Substitutions in a nanobody modelled against holo-[acyl-carrier-protein] synthase

A tyrosine set among arginines marked the largely helical site on the target, bacterial holo-[acyl-carrier-protein] synthase. Every structure and every verdict on binding below was computed, not measured.

Target sequence: MIYGVGTDLIEIRRVERVLARYGERFARRILCEPELARFRRHRQPAAYLAKRFAAKEAFTKALGTGIHAPANWHGVWVHNLRSGKPVLDFSPALRELLEARGIGRSHLSLSDERELASATVVLEFDPGAAA

Starting nanobody: QVQLQESGGGLVQAGGSLRLSCAASGYISSFLLVAWYRQAPGKEREFVAAIDDDGDILYADSVKGRFTISRDNAKNTVYLQMNSLKPEDTAVYYCSALEYRANRFYNYWGQGTQVTVSS

Predicted starting complex, target first:
Amino acid sequence: MIYGVGTDLIEIRRVERVLARYGERFARRILCEPELARFRRHRQPAAYLAKRFAAKEAFTKALGTGIHAPANWHGVWVHNLRSGKPVLDFSPALRELLEARGIGRSHLSLSDERELASATVVLEFDPGAAA
Amino acid sequence: QVQLQESGGGLVQAGGSLRLSCAASGYISSFLLVAWYRQAPGKEREFVAAIDDDGDILYADSVKGRFTISRDNAKNTVYLQMNSLKPEDTAVYYCSALEYRANRFYNYWGQGTQVTVSS
Repeated sequence: MIYGVGTDLIEIRRVERVLARYGERFARRILCEPELARFRRHRQPAAYLAKRFAAKEAFTKALGTGIHAPANWHGVWVHNLRSGKPVLDFSPALRELLEARGIGRSHLSLSDERELASATVVLEFDPGAAA
Repeated sequence: QVQLQESGGGLVQAGGSLRLSCAASGYISSFLLVAWYRQAPGKEREFVAAIDDDGDILYADSVKGRFTISRDNAKNTVYLQMNSLKPEDTAVYYCSALEYRANRFYNYWGQGTQVTVSS
């Protein structure tokens, strides 16, 4: 059963402008360390950052909280499986919140064009979570 | 809207100290980042120091160990303590702030304060 769905769009150019002014300082505020390590090597760093930004916004919309602790910029991050599929990971505090709300699974889809990055997040109730 | 006002600049001898202030007209605790930049005559504006809303700090290599950035949320002010000043630190110093709200980025600049370091 679906707990919530969230989507977000962001102009990659807006991220580029912020990144040009603040550099890695901005990236560090948005990205967790595993994401930041990959950002530093990425050939299109603004698009990479924009997709992670959109993913975190979409997640907090699906959860219904907005960017708010523990569902903040560093409480959730994107991890790629060996297949390249992006999935969400969570801090211990955020896992506790998700469990308390009966949320057992999350799904993430990312896309970008030259101008836009987009993310969609679906949160599911744990199959064992009673109705 | 939010305005930033720098103060504390002036003329100082090499080896001296100054403390710059960046006062905000809005809630400084809502800023993702506050940064100091400087621009010497004929040169491009360059990064000096930044502090984020989690308290993480970064310095340019040229000022590391001499400059200290801090923030006082109660006074809505970010400070730059500049010690062991050198003539090459002579520049106009600008405060900049990045705010994220309502799904948008807002960037603010101060007017700048002149720092002159004499030999």

Numbering ran sequentially along each chain, not by an antibody scheme. Each trial modified the incumbent, the best design up to that point, and substitutions were carried forward only where stated.

The first trial made Phe105Ser in CDR3, removing a ring that lay against target Ile10, Val18, Phe26 and Phe53. Carrying serine, the modelled complex appeared less stable than the starting one. The variant could not be placed reliably, but a small polar group probably left this hydrophobic patch uncovered.

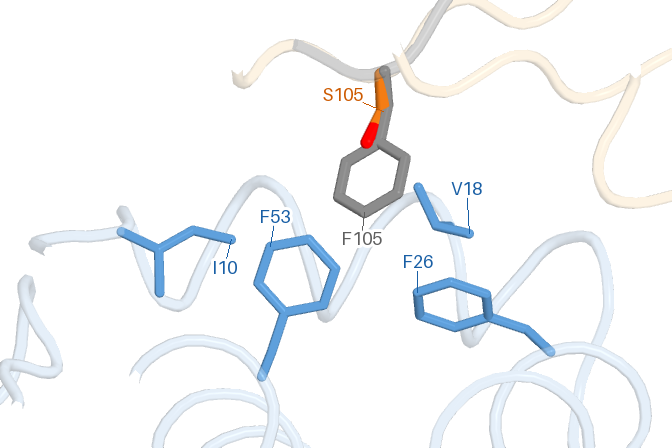
Phe105Ser overlaid on the earlier pose, with the old side chain gray, the new one orange, and target Ile10, Val18, Phe26 and Phe53 blue. Only one of the repeated predictions is pictured each time, with dashes for its possible hydrogen bonds; the text goes by what most predictions agree on, which may be fewer bonds.

Asn103Arg changed a CDR3 residue that only grazed target Arg14, Glu57 and Lys61. According to the structural model, it increased binding, and it was kept. The arginine formed salt bridges with target Asp8 and Glu57, which presumably outweighed the nearby positive charge of Lys61.

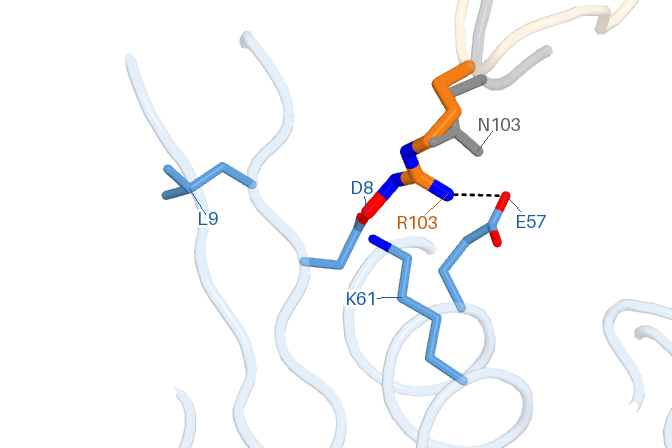
Asn103Arg with target Asp8, Leu9, Glu57 and Lys61.

Leu32Tyr and Leu33Trp in CDR1 were combined with Asp52Glu in CDR2. Leu32 had skirted target Phe26, Arg29 and Trp73, Leu33 had rested on Tyr22, Arg25 and Phe26, and Asp52 had lain against Arg29. Predicted binding went down sharply, and no dependable pose emerged. The larger side chains may have crowded the interface, though none could be blamed individually.

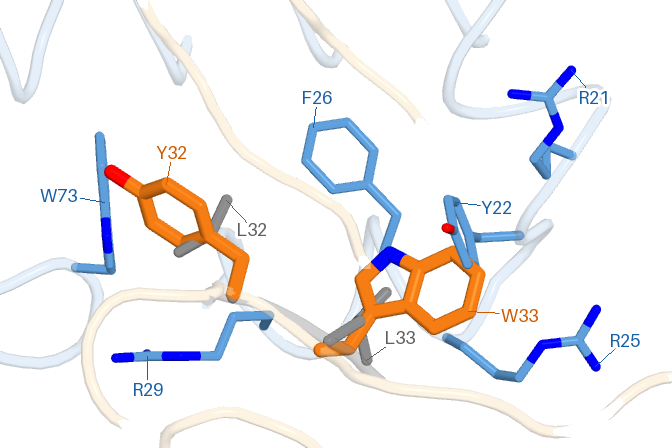
Leu33Trp and Leu32Tyr overlaid on the earlier pose, near target Tyr22, Arg25, Phe26 and Arg29.

Arg103Gly removed the side chain that bridged to target Asp8 and Glu57. With glycine, the predicted complex appeared far less stable than the incumbent. Its geometry was uncertain, but lost charge pairing and a more flexible loop were plausible causes.

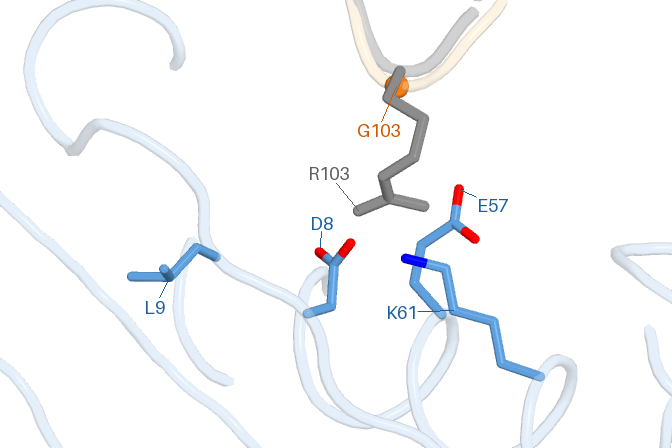
Arg103Gly with target Asp8, Leu9, Glu57 and Lys61.

Leu33Ile moved the branch point of the CDR1 side chain lying on target Tyr22, Arg25 and Phe26. The model indicated a large increase in binding, and this variant became the incumbent. Isoleucine kept the same partners, while binder Ala50 and Asp52 replaced Phe47 against target Arg25, Asp52 forming a salt bridge. Binder Arg103 lost its bridge to Asp8. A better fit of shape may have helped, although the contacts did not clearly explain so large a gain.

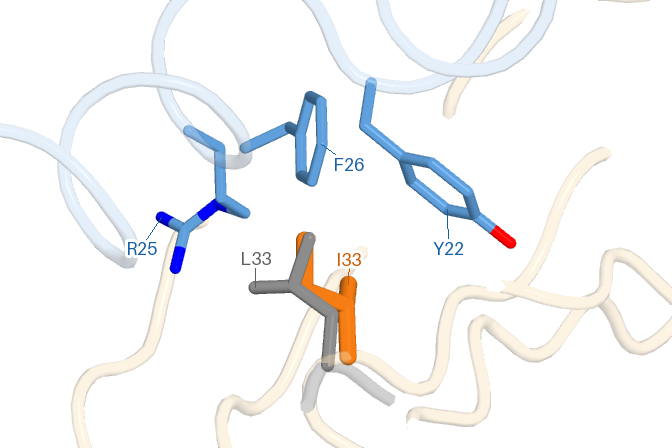
Leu33Ile with target Tyr22, Arg25 and Phe26.

Asp52Ser took away the CDR2 carboxylate now paired with target Arg25. Computed binding fell steeply. The nanobody adopted a different pose, with the serine just reaching target Thr7 and Leu9, which suggested that the aspartate had helped orient CDR2 toward the target's arginines.

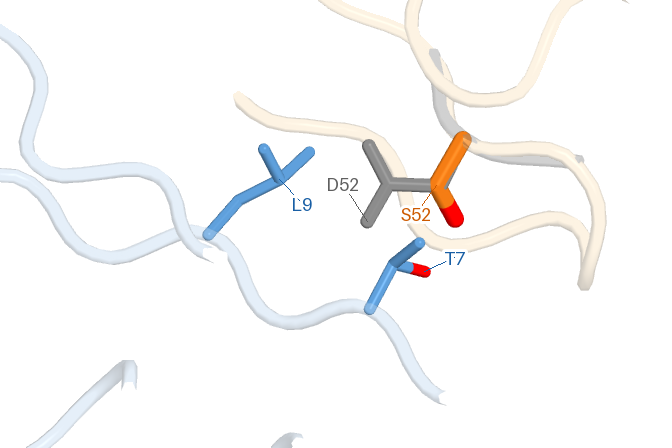
Asp52Ser with target Thr7 and Leu9, the earlier binder overlaid on the new pose.

Arg103Ser, Phe105Leu and Asn107Ser were made together in CDR3. In the incumbent, Arg103 engaged target Glu57, Thr60, Lys61 and Thr65, Phe105 sat among Phe26, Ile30, Phe53 and Trp73, and Asn107 leaned on Arg21. Carrying this set, the modelled complex appeared far less stable. Ser103 offered only a hydrogen bond to Glu57, Leu105 retained Phe26 and Phe53, and Ser107 scarcely met the target. Shortening these side chains together probably loosened the loop's hold.

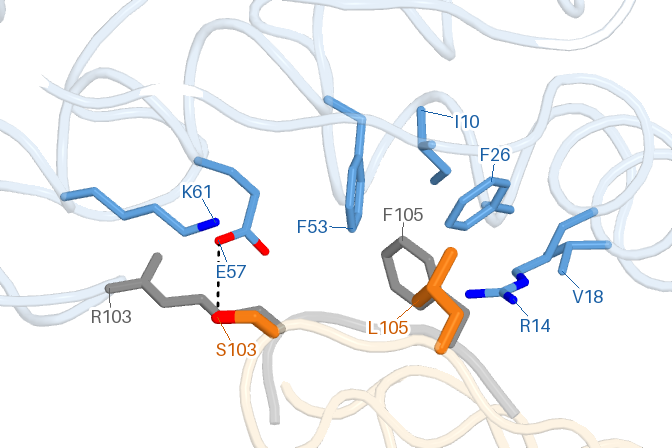
Phe105Leu and Arg103Ser with target Phe26, Phe53, Glu57 and Lys61.

Arg103Gly was then tried alongside Ile33, where the arginine formed a salt bridge with target Glu57 and hydrogen bonds to Thr60 and the Thr65 backbone. According to the model, binding decreased greatly. No trustworthy placement was obtained, and the likeliest reason was the loss of those polar contacts.

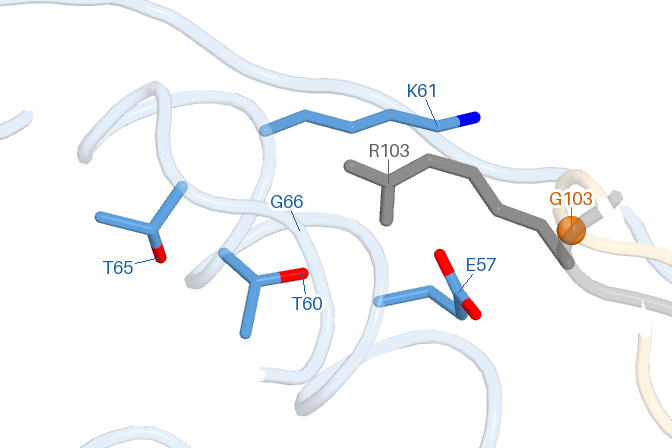
Arg103Gly with target Glu57, Thr60, Lys61 and Thr65.

Ala50Asp put a negative charge where a CDR2 methyl group touched target Arg25. Predicted binding went down by a wide margin. The aspartate did form a salt bridge with Arg25, while binder Asp52 shifted toward Arg29 and Phe105 lost a backbone hydrogen bond to Arg14. The contacts left the size of the loss unexplained, although crowding of neighbouring acids may have contributed.

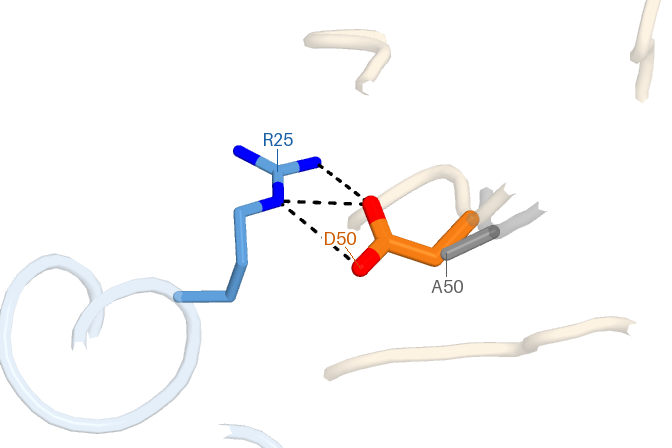
Ala50Asp with target Arg25.

Ala97Trp enlarged a CDR3 residue whose backbone was hydrogen-bonded to target Tyr22. With tryptophan, the computed complex appeared less stable than the incumbent. The new residue hardly touched Tyr22, and the bond disappeared, as did backbone bonds from binder Phe105 to Arg14 and Tyr108 to Arg21. The bulky ring probably displaced the loop.

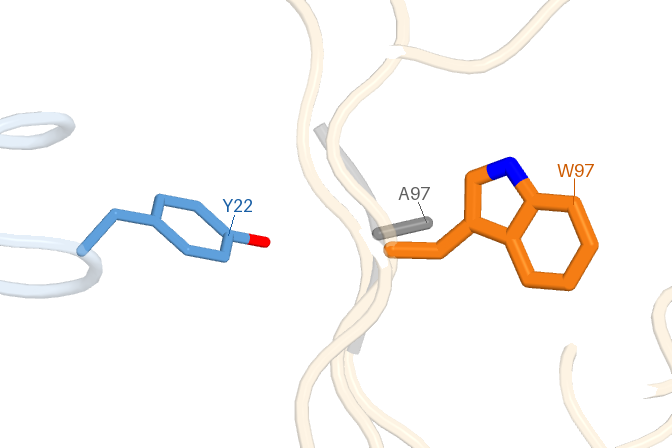
Ala97Trp with target Tyr22.

Arg103Tyr placed an aromatic ring at the position that reached target Glu57, Thr60, Lys61 and Thr65. The model predicted much weaker binding and did not settle on a pose. Size and a hydroxyl were apparently poor replacements for a positive charge facing Glu57.

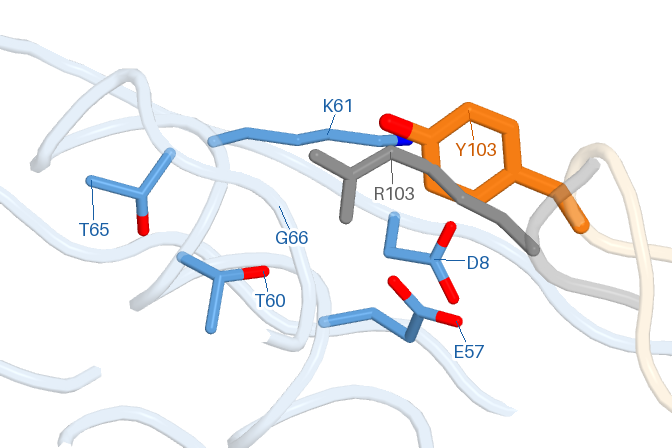
Arg103Tyr with target Asp8, Glu57, Thr60 and Lys61.

Ser96Ala, Arg103Gly and Phe105Leu came together in CDR3. Ser96 had hydrogen-bonded to target Tyr22, Arg103 had paired with Glu57, and Phe105 had covered the patch around Phe26 and Phe53. Expected binding went down. Ala96 and Gly103 made only marginal contact, and Leu105 no longer reached Ile30 or Trp73. These losses could account for the decline, but not for its being milder than with Arg103Gly alone.

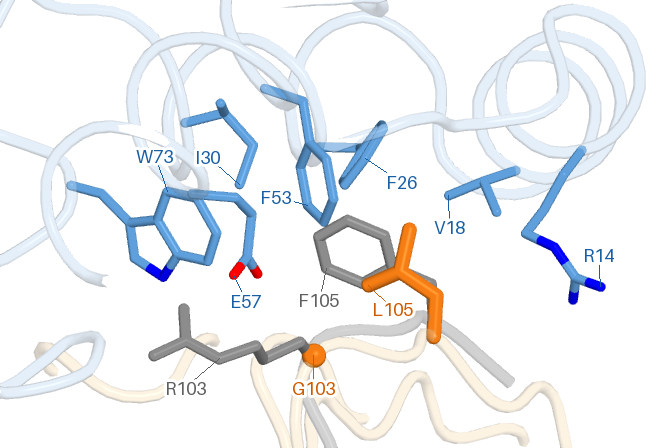
Phe105Leu and Arg103Gly with target Phe26, Ile30, Phe53, Glu57 and Trp73.

Leu58Asp in CDR2 was combined with Phe105Leu and Asn107Gln in CDR3. Leu58 had brushed target Arg25, Phe105 had occupied the hydrophobic patch, and Asn107 had rested on Arg21. Carrying these substitutions, the modelled complex appeared more stable than the incumbent, and all were retained. Asp58 formed salt bridges with Arg25 and Arg28, as binder Asp52 gave up its bridge to Arg25. Gln107 lay against Val18 and hydrogen-bonded to Arg21, while Leu105 held Phe26 and Phe53. The new polar contacts may have supplied the gain, but no variant separated the contributions.

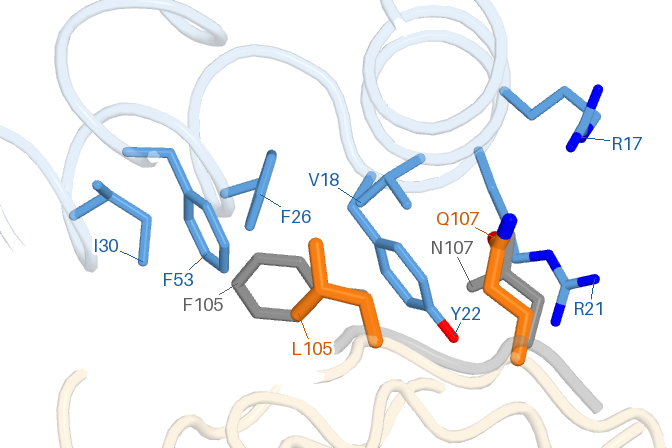
Phe105Leu and Asn107Gln with target Val18, Arg21, Phe26 and Phe53.

Asp58Val exchanged the acid paired with target Arg25 and Arg28 for a hydrophobic group of similar size. According to the model, it decreased binding. Valine still touched Arg25 but could form no salt bridge, and binder Asp52 and Asp54 paired with Arg28 instead. A charge at position 58 therefore seemed more useful than contact alone.

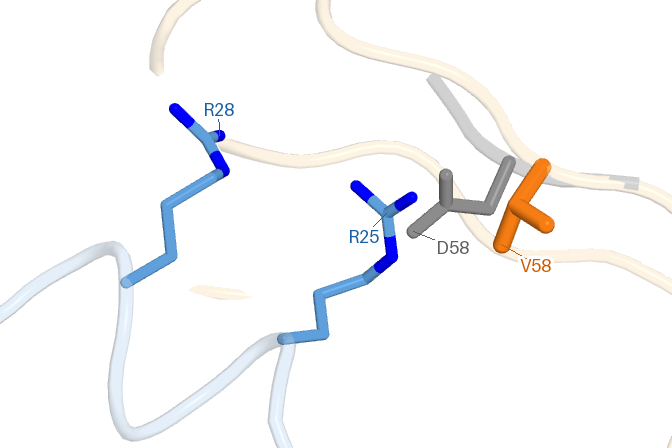
Asp58Val with target Arg25 and Arg28.

Leu32Gly removed a CDR1 side chain at the fringe of target Arg29, Ile30 and Trp73. Predicted binding dropped greatly. Glycine remained loosely near Arg29, and binder Ser96 lost a hydrogen bond to Arg21. These modest changes did not explain the result; the leucine may have supported the shape of the binding loops.

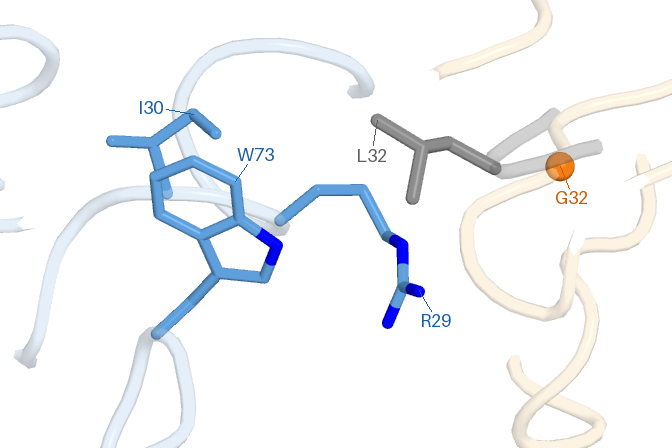
Leu32Gly with target Arg29, Ile30 and Trp73.

Asp54Trp in CDR2 accompanied Arg104Tyr and Leu105Glu in CDR3. Asp54 had paired with target Arg29, Arg104 had stood near the similarly charged Arg14, and Leu105 had lain on Phe26 and Phe53. With this combination, the computed complex appeared far less stable than the incumbent and had no reliable geometry. Losing a salt bridge and putting an acid against aromatic rings were both plausible causes.

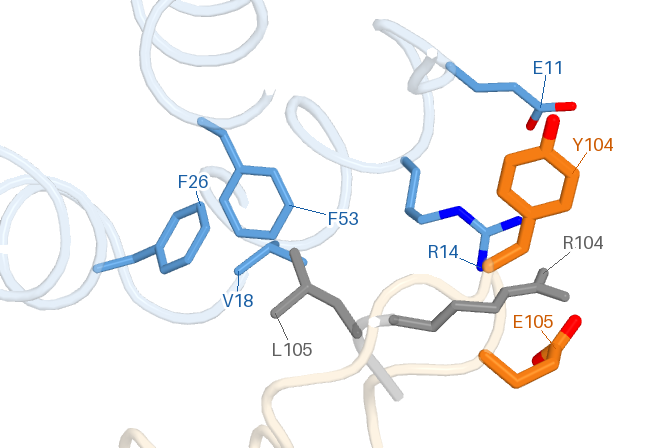
Leu105Glu and Arg104Tyr overlaid on the earlier pose, near target Glu11, Arg14, Phe26 and Phe53.

Ser96Glu lengthened and charged a CDR3 residue that hydrogen-bonded to target Arg21 and Tyr22. The structural model indicated reduced binding. Glutamate gained a salt bridge with Arg21 but lost the bond to Tyr22, and binder Tyr37 and Gln107 no longer lay against that arginine. The new pair apparently cost more than it supplied.

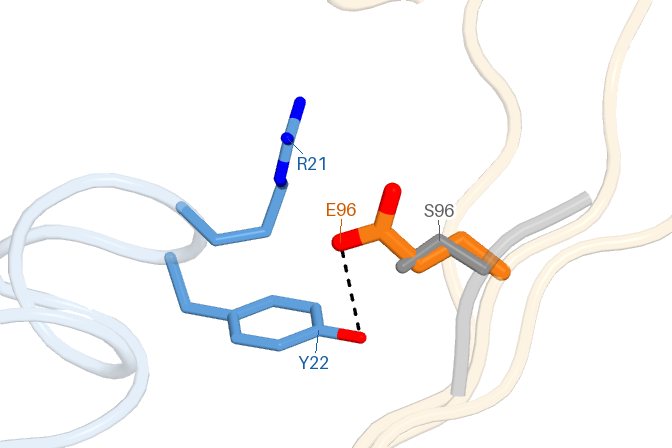
Ser96Glu with target Arg21 and Tyr22.

The best design of the series carried Leu33Ile, Leu58Asp, Asn103Arg, Phe105Leu and Asn107Gln. It was predicted to bind far better than the starting nanobody, with a confidently modelled interface.

Final sequence: QVQLQESGGGLVQAGGSLRLSCAASGYISSFLIVAWYRQAPGKEREFVAAIDDDGDIDYADSVKGRFTISRDNAKNTVYLQMNSLKPEDTAVYYCSALEYRARRLYQYWGQGTQVTVSS

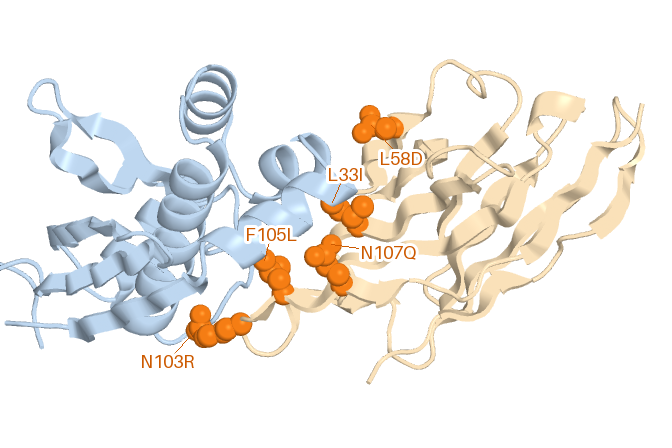
The final complex, with the target pale blue, the binder pale orange and side chains differing from the start as orange spheres.

Overall, the predictions favored a hydrophobic centre flanked by complementary charges. In the centre, isoleucine at binder position 33 and Leu98 covered target Tyr22 and Phe26, Tyr100 met Phe53 and Trp73, and position 105 suited leucine or phenylalanine. On one flank, arginine was preferred at 103, facing target Glu57. On the other, aspartates at 52, 53, 54, 56 and 58 faced target Arg25, Arg28 and Arg29, with single substitutions supporting those at 52 and 58. Small residues at 96 and 97 preserved hydrogen bonds to Tyr22, and Gln107 added one to Arg21. The predictions disfavored glycine at 32 or 103, polar groups at 105, bulk at 97 and joint enlargement of 32, 33 and 52. They also disfavored acids at 50 and 96, even though each formed a salt bridge, so negative charge appeared useful only where it fitted the surrounding contacts.